User: The target is small ribosomal subunit protein bS6 from a Latescibacteria bacterium: MQRIYEMVVVLDPQLEDEGREAAIGRIKDLLSARGGEVLSVEHWGVRRLAYEIRKRRQGYYILFFFRADGSTIPEFERNLNMDDAVLRHLIIVSEENPTAQEAA
The starting binder is a nanobody, numbered sequentially along its chain: QVQLQESGGGLVQPGGSLRLSCAASGFTFETAFLRWYRQAPGEEREFVAFIRGGNSYTNYADSVKGRFTISRDNGKNTLYLQMNSLKPEDTAVYFCVAADVFFGFSWGQGTQVTVSS

Backbone model:
Amino acid sequence: MQRIYEMVVVLDPQLEDEGREAAIGRIKDLLSARGGEVLSVEHWGVRRLAYEIRKRRQGYYILFFFRADGSTIPEFERNLNMDDAVLRHLIIVSEENPTAQEAA
Amino acid sequence: QVQLQESGGGLVQPGGSLRLSCAASGFTFETAFLRWYRQAPGEEREFVAFIRGGNSYTNYADSVKGRFTISRDNGKNTLYLQMNSLKPEDTAVYFCVAADVFFGFSWGQGTQVTVSS
Repeated sequence: MQRIYEMVVVLDPQLEDEGREAAIGRIKDLLSARGGEVLSVEHWGVRRLAYEIRKRRQGYYILFFFRADGSTIPEFERNLNMDDAVLRHLIIVSEENPTAQEAA
Repeated sequence: QVQLQESGGGLVQPGGSLRLSCAASGFTFETAFLRWYRQAPGEEREFVAFIRGGNSYTNYADSVKGRFTISRDNGKNTLYLQMNSLKPEDTAVYFCVAADVFFGFSWGQGTQVTVSS
């Protein structure tokens, strides 16, 4: 059963625009390869991290809304964990149903 | 590390209003996913409302839509739930919930709301 998910991705802040777009593209490809779809991408920009990761004190935050089958999420997360551009991610199930709920 | 402390609960008559607050610390409040849940005696916890990090949108459970408003103040690291037109069915312990990219899900201890006729 497909569900709507929200995901925050924290990218390496030293990536330039092309590197960030490449990382976003890889994320879209990973989801679509398993029948999912990115619904929106919102850039939050560079922000200070709660703690240092890979000697970085800042990260580039991006919010994704996407649709996917819940069974595909563990593999998707494993791929994110192996992507050098991705410092951290968090995926939560959206409380919206994919069929009829309006965004505020 | 992460701390969520709800307040503002209490006893109110049907039709009344309450404003719940959730004071947060130990994580990056403005980028967290923030939610309210509630649990009535003998019931499972149920979703009430969420607000996304950033300037995204809000959503509500059907049972509270139009009566409750979720909001946040990033300057005070505080999440709010304005509850209007309260009904006996709204009686529950209300929990503040945050999901942060560094620390995962955290739940507050809850604040009791009692709507008694």
Where do they meet?

Advisor: The nanobody covers a sheet carrying the target's Val8, Trp44, Leu63, Leu90 and Ile92. It also reaches the target's loop from Leu49 to Ile53 and an acidic patch at Glu95 and Glu96. Every structure and outcome here is computed, and none has been confirmed by experiment.

User: The first candidate changes the binder's asparagine 59 to arginine and phenylalanine 102 to serine. In CDR2, Asn59 grazes target Glu95 and Glu96; in CDR3, Phe102 lies against target Leu49, Ala50, Tyr51, Ile53 and Arg88. Is binding impaired?

Advisor: Yes, it is predicted to be, so the starting design stays. Arg59 hydrogen-bonds to the target's Glu95 backbone, but Ser102 keeps only Tyr51. Lost hydrophobic contact may outweigh the gain, though neither substitution is tested alone.

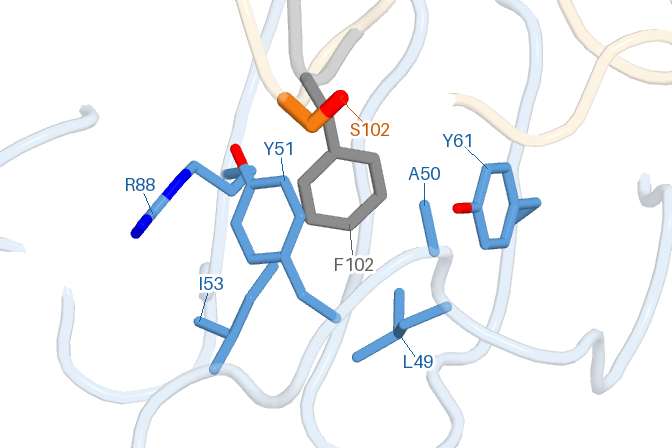
Phenylalanine 102 to serine near target Leu49, Tyr51 and Ile53, with the old side chain gray, the new one orange and target residues blue. In every panel, a dashed line is a polar contact in that particular model; the text follows the consensus of the predictions, so the two can differ.

User: Next come glycine 54 to leucine and phenylalanine 102 to methionine. Gly54, in CDR2, only brushes target Trp44, while Phe102 covers the target loop. Does this variant hold on as well as before?

Advisor: Yes, and even better in the prediction, making it the best design so far. Leu54 rests against target Trp44 and Arg47. Met102 keeps the loop contacts and adds a backbone hydrogen bond to target Tyr51. Either or both could be responsible.

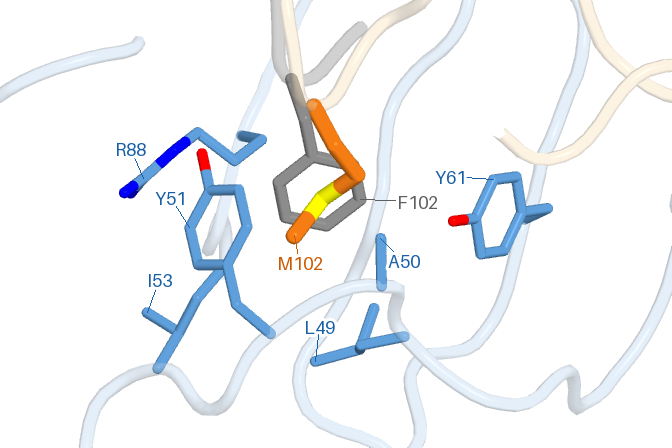
Phenylalanine 102 to methionine, with target Leu49, Ala50, Tyr51 and Ile53.

User: In CDR2, Asn55 hydrogen-bonds to target Glu42. Does asparagine 55 to lysine make a weaker or stronger partner?

Advisor: Apparently neither, by the prediction, so Asn55 stays. Despite its opposite charge, lysine hardly reaches the target's Glu42, which suggests the original bond contributes little.

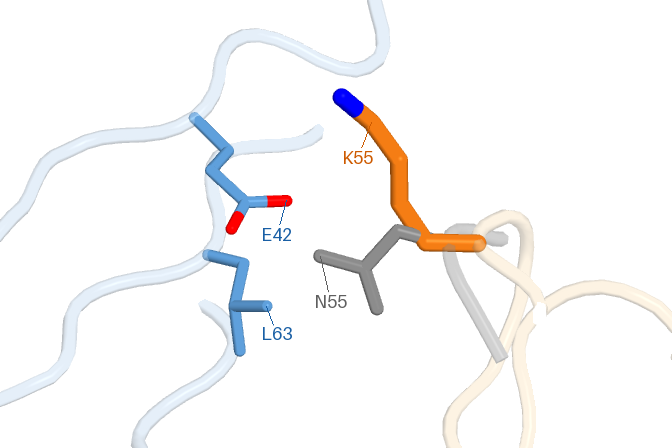
Asparagine 55 to lysine, with target Glu42 and Leu63.

User: Gly53, also in CDR2, skims target Trp44. Is binding impaired by glycine 53 to proline?

Advisor: Not at all; predicted binding is enhanced, and this becomes the best design so far. Pro53 settles against the target's Trp44, and binder Phe33 regains contact with target Leu90, although binder Arg52 loses a salt bridge to target Glu6. Proline probably offers the aromatic ring a nonpolar surface while stiffening CDR2.

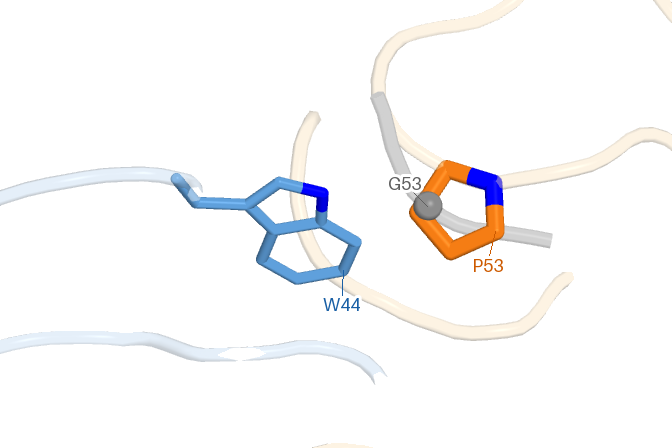
Glycine 53 to proline, with target Trp44.

User: In CDR1, Thr31 touches target Trp44 and Arg47, and Phe33 sits among target Glu6, Val8, Leu63, Leu90 and Ile92. With threonine 31 to glycine and phenylalanine 33 to histidine, does the binder hold on as well?

Advisor: No, its predicted hold is far weaker, and both are dropped. Gly31 makes little contact, and His33 hydrogen-bonds to target Glu6 but leaves Val8, Leu63 and Leu90. The binder shifts, losing its Arg35 bonds. Removing nonpolar surface at both positions may unseat it.

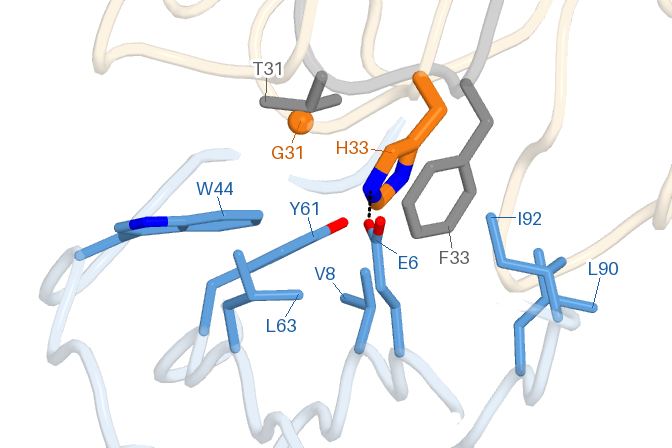
Threonine 31 to glycine and phenylalanine 33 to histidine, with target Glu6, Val8, Trp44 and Ile92.

User: Phe103, in CDR3, leans on target Ala50 and Tyr51. Is the phenylalanine 103 to tyrosine variant a weaker or stronger partner?

Advisor: Neither, it appears: predicted binding is about the same, and Phe103 stays. Tyrosine meets the same target residues, so the ring likely does the work while the hydroxyl adds little.

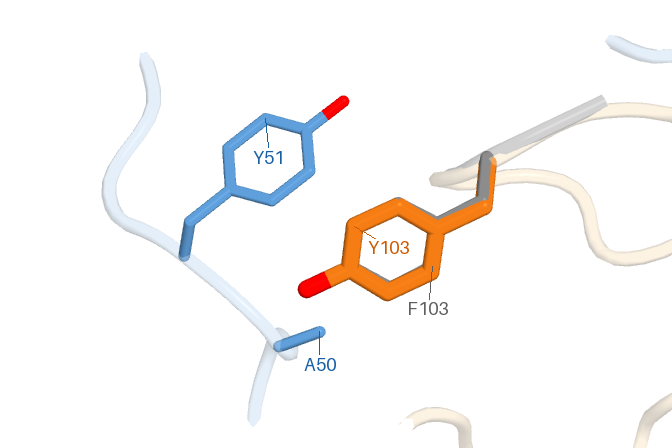
Phenylalanine 103 to tyrosine, with target Ala50 and Tyr51.

User: CDR1's Arg35 bonds to the target's Val93 backbone and Glu95 side chain. CDR3's Val101 nestles among target Val8, Val10, Tyr61, Arg88, His89 and Leu90. Is binding impaired by arginine 35 to histidine together with valine 101 to tryptophan?

Advisor: Yes, severely, in the prediction, and neither is kept. The binder cannot be placed reliably, so there are no new contacts to interpret. Lost charge, added bulk or both could be the cause.

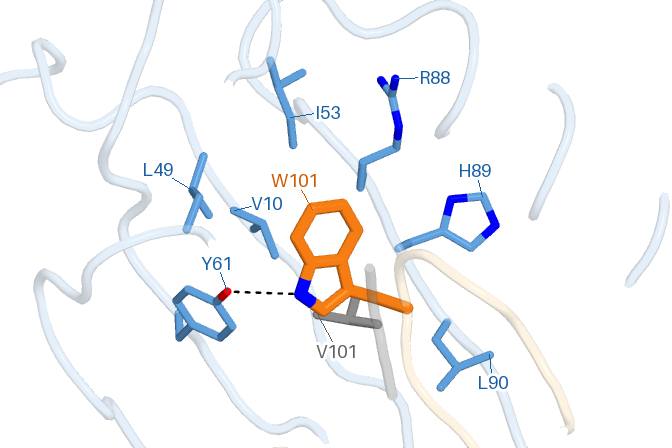
Valine 101 to tryptophan, with target Val10, Tyr61, Arg88 and Leu90.

User: Leu54 spans target Trp44 and Arg47. Does the leucine 54 to valine variant hold on as well?

Advisor: No, it is expected to hold less well, so leucine stays. Valine keeps the target's Trp44 but loses Arg47, probably because it is too short to reach both.

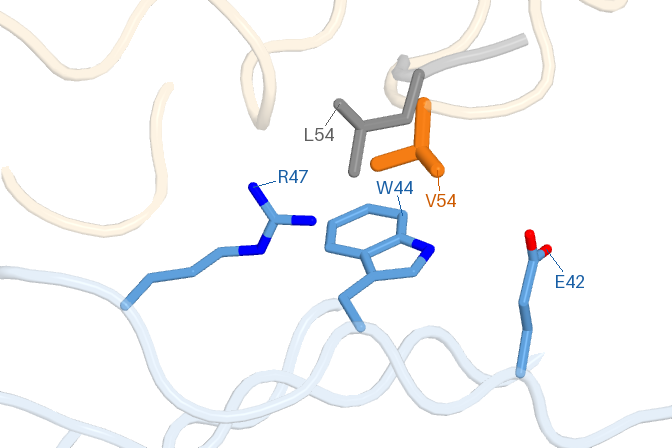
Leucine 54 to valine, with target Glu42, Trp44 and Arg47.

User: In CDR2, Arg52 forms salt bridges with target Glu42 and Glu96 and touches Phe65. Does arginine 52 to leucine give a weaker or stronger partner?

Advisor: Weaker, the prediction suggests, and arginine stays. Leucine still meets the target's Phe65 but cannot pair with the glutamates, so positive charge seems useful here.

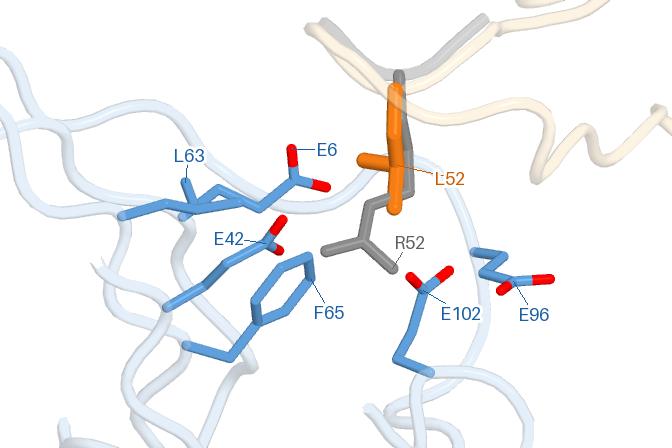
Arginine 52 to leucine, with target Glu42, Phe65 and Glu96.

User: Phe33 covers the target's sheet around Val8, Leu63, Leu90 and Ile92. Is binding impaired by phenylalanine 33 to valine alone?

Advisor: Yes, predicted binding drops sharply, so it is set aside. Valine reaches only the target's Ile92. Being hydrophobic is apparently not enough without the ring's breadth.

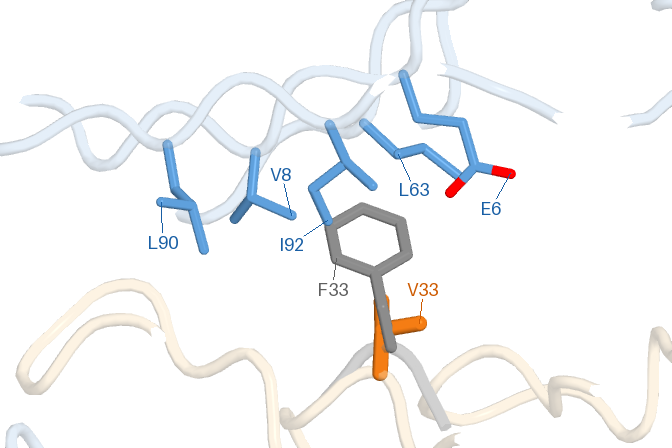
Phenylalanine 33 to valine, with target Val8, Leu63, Leu90 and Ile92.

User: And with phenylalanine 33 to asparagine, facing that same patch, does the binder hold on as well?

Advisor: No, the modelled hold is weaker, though the loss is smaller than with valine, and Phe33 stays. Asparagine touches target Ile92 and hydrogen-bonds to Glu6, which may partly offset the missing ring.

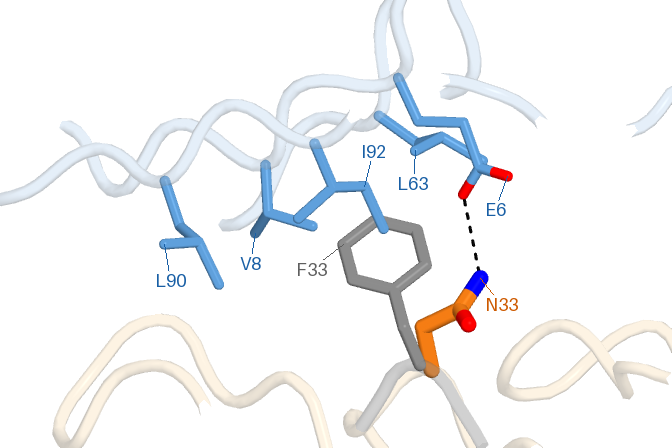
Phenylalanine 33 to asparagine, with target Glu6, Val8 and Ile92.

User: Another candidate pairs phenylalanine 33 to methionine with methionine 102 to alanine. Phe33 covers the sheet, and Met102 lines the target loop from Leu49 to Ile53. Weaker or stronger partner?

Advisor: Much weaker, by the prediction, and both are dropped. Met33 keeps target Glu6, Val8 and Ile92 but misses Leu63 and Leu90, while Ala102 touches only Tyr51. Both hydrophobic patches lose cover, so the blame cannot be divided.

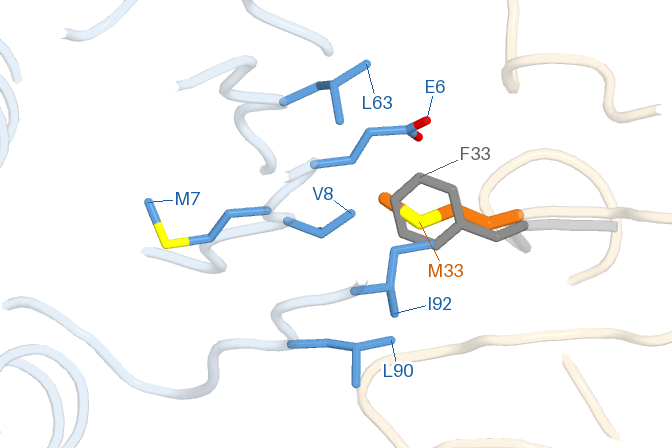
Phenylalanine 33 to methionine, with target Glu6, Val8, Leu63, Leu90 and Ile92.

User: In CDR2, Phe50 lies against target Glu95 and Glu96. Is binding impaired by phenylalanine 50 to lysine?

Advisor: Not at all; it is predicted to improve, and this is now the best design so far. Lys50 forms salt bridges with target Glu6 and Glu96 and hydrogen-bonds to the Ser94 backbone. A flexible, positive side chain likely suits this acidic patch better than an uncharged ring.

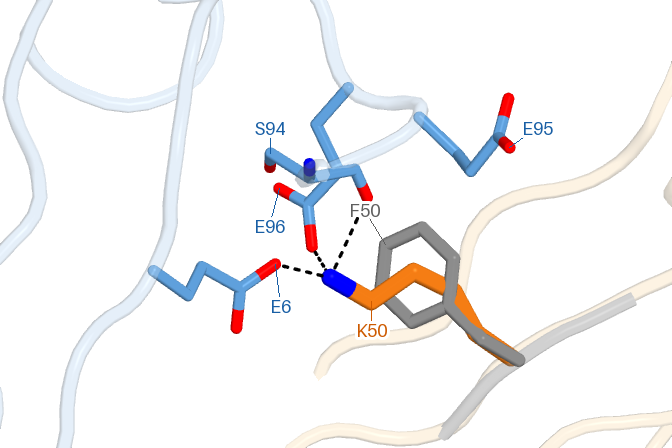
Phenylalanine 50 to lysine, with target Glu6, Ser94, Glu95 and Glu96.

User: Arg35 now pairs with target Glu6, touches Ile92 and bonds to the Val93 and Ser94 backbone. Met102 still lines the target loop. With arginine 35 to leucine and methionine 102 to tyrosine, does the binder hold on as well?

Advisor: No, far less well in the prediction, and neither is kept. Leu35 makes no lasting contact, whereas Tyr102 retains the loop and hydrogen-bonds to the target's Ala50 backbone. That points toward the lost arginine, although tyrosine may contribute.

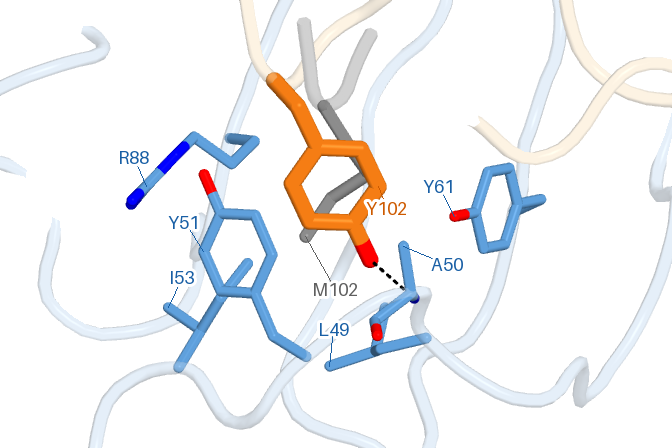
Methionine 102 to tyrosine, with target Leu49, Ala50, Tyr51 and Ile53.

User: Leu54 still rests on target Trp44 and Arg47. Does leucine 54 to proline make a weaker or stronger partner?

Advisor: Far weaker, it appears from the prediction, so leucine stays. Like valine, proline keeps only the target's Trp44, and binder Arg35 also loses target Glu6 and Ile92. Beyond the shorter reach, a second proline beside Pro53 may distort CDR2.

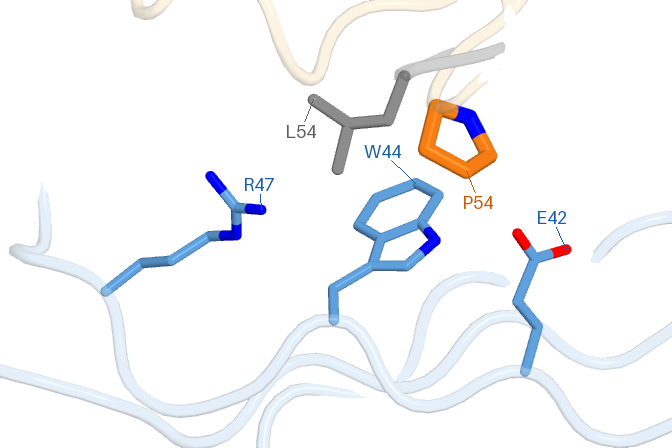
Leucine 54 to proline, with target Glu42, Trp44 and Arg47.

User: Is binding impaired by arginine 35 to tyrosine alone, at the position that engages target Glu6 and Ile92 through Ser94?

Advisor: Yes, predicted binding falls, and arginine stays. Tyrosine only grazes the target's Ile92, and binder Tyr37 loses its hydrogen bond to target Glu95. The ring seemingly cannot replace arginine's charge and backbone bonding.

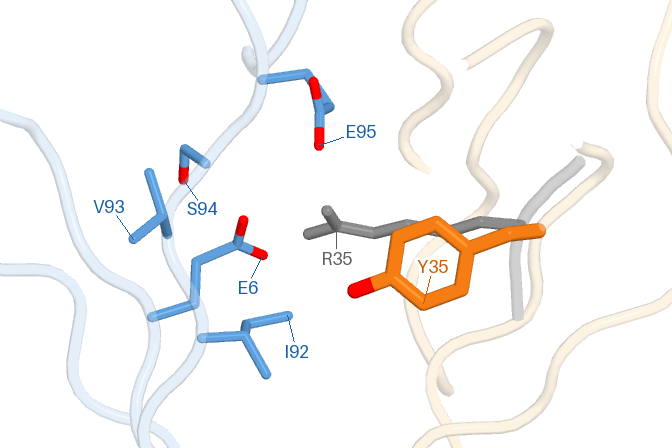
Arginine 35 to tyrosine, with target Glu6, Ile92, Val93 and Ser94.

User: Phe103 still meets target Ala50 and Tyr51. Does the phenylalanine 103 to proline variant hold on as well?

Advisor: No, its computed hold is much weaker, and it is dropped. Proline has no stable contact with the target, and binder Arg35 loses its salt bridge. Since tyrosine is tolerated, the missing aromatic ring or a bent CDR3 is the likely cause.

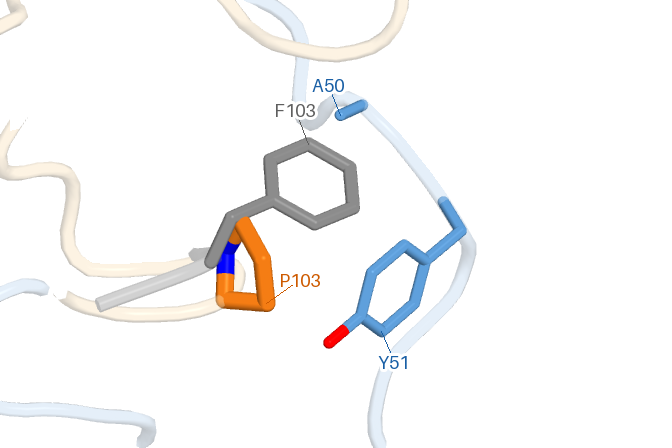
Phenylalanine 103 to proline, with target Ala50 and Tyr51.

User: Asp100, in CDR3, just brushes target Leu90. Does aspartate 100 to asparagine give a weaker or stronger partner?

Advisor: Weaker, according to the prediction, so aspartate stays. Asparagine brushes the target's Leu90 in the same way, and the contacts do not explain the loss.

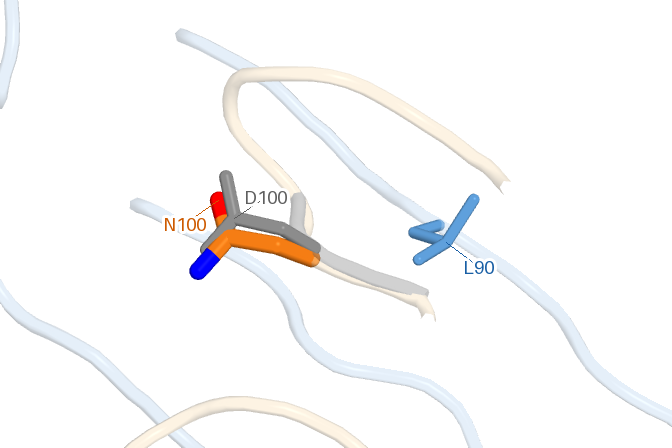
Aspartate 100 to asparagine, with target Leu90.

User: Val101 sits among target Val8, Val10, Tyr61 and Arg88 through Leu90. Is binding impaired by valine 101 to tryptophan on its own?

Advisor: Yes, heavily, in the prediction, and valine stays. Tryptophan reaches target Ile53 and hydrogen-bonds to Tyr61 but gives up Val8, His89 and Leu90, while binder Met102 loses target Leu49. It is probably too bulky for this hollow, which may also help explain the earlier result alongside His35.

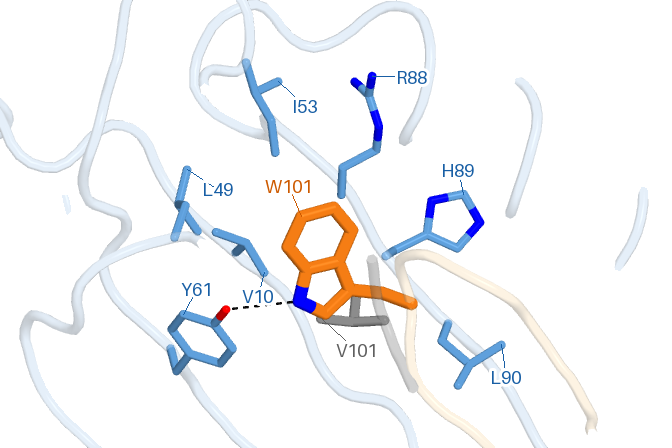
Valine 101 to tryptophan, with target Val10, Ile53, Tyr61, Arg88 and Leu90.

User: Which design is best overall?

Advisor: The one carrying phenylalanine 50 to lysine, glycine 53 to proline, glycine 54 to leucine and phenylalanine 102 to methionine. It is predicted to bind far better than the start, with a confidently modelled interface.

Its sequence is: QVQLQESGGGLVQPGGSLRLSCAASGFTFETAFLRWYRQAPGEEREFVAKIRPLNSYTNYADSVKGRFTISRDNGKNTLYLQMNSLKPEDTAVYFCVAADVMFGFSWGQGTQVTVSS

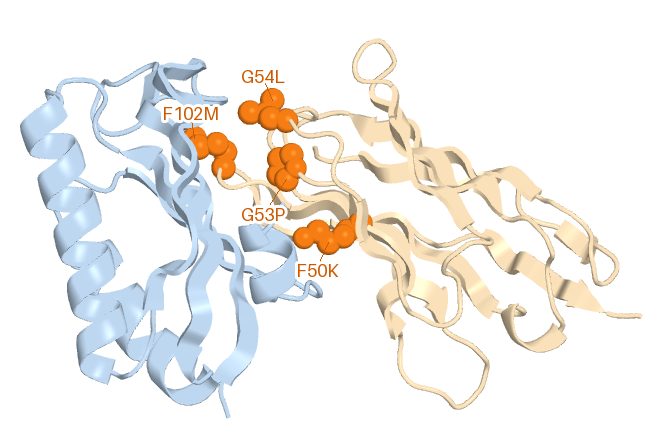
The whole final complex, with the target pale blue, the binder pale orange and side chains that differ from the start as orange spheres.

User: What does this target want from a binder?

Advisor: The predictions favor close hydrophobic contact bordered by positive charge. On the target's sheet, that means a broad phenylalanine at binder position 33 and a compact valine at 101. Target Trp44 suits proline at binder position 53 and leucine at 54, which also reaches target Arg47. The target loop around Tyr51 favors an aromatic ring at binder position 103 and probably a long nonpolar side chain at 102, though methionine's own contribution is never isolated.

Facing the target's Glu6, Glu96 and nearby backbone, the predictions favor binder Arg35, Lys50 and Arg52. They disfavor removing those charges, shrinking binder position 33 or 54, putting tryptophan at 101 or proline at 54 or 103, and replacing Asp100 with asparagine.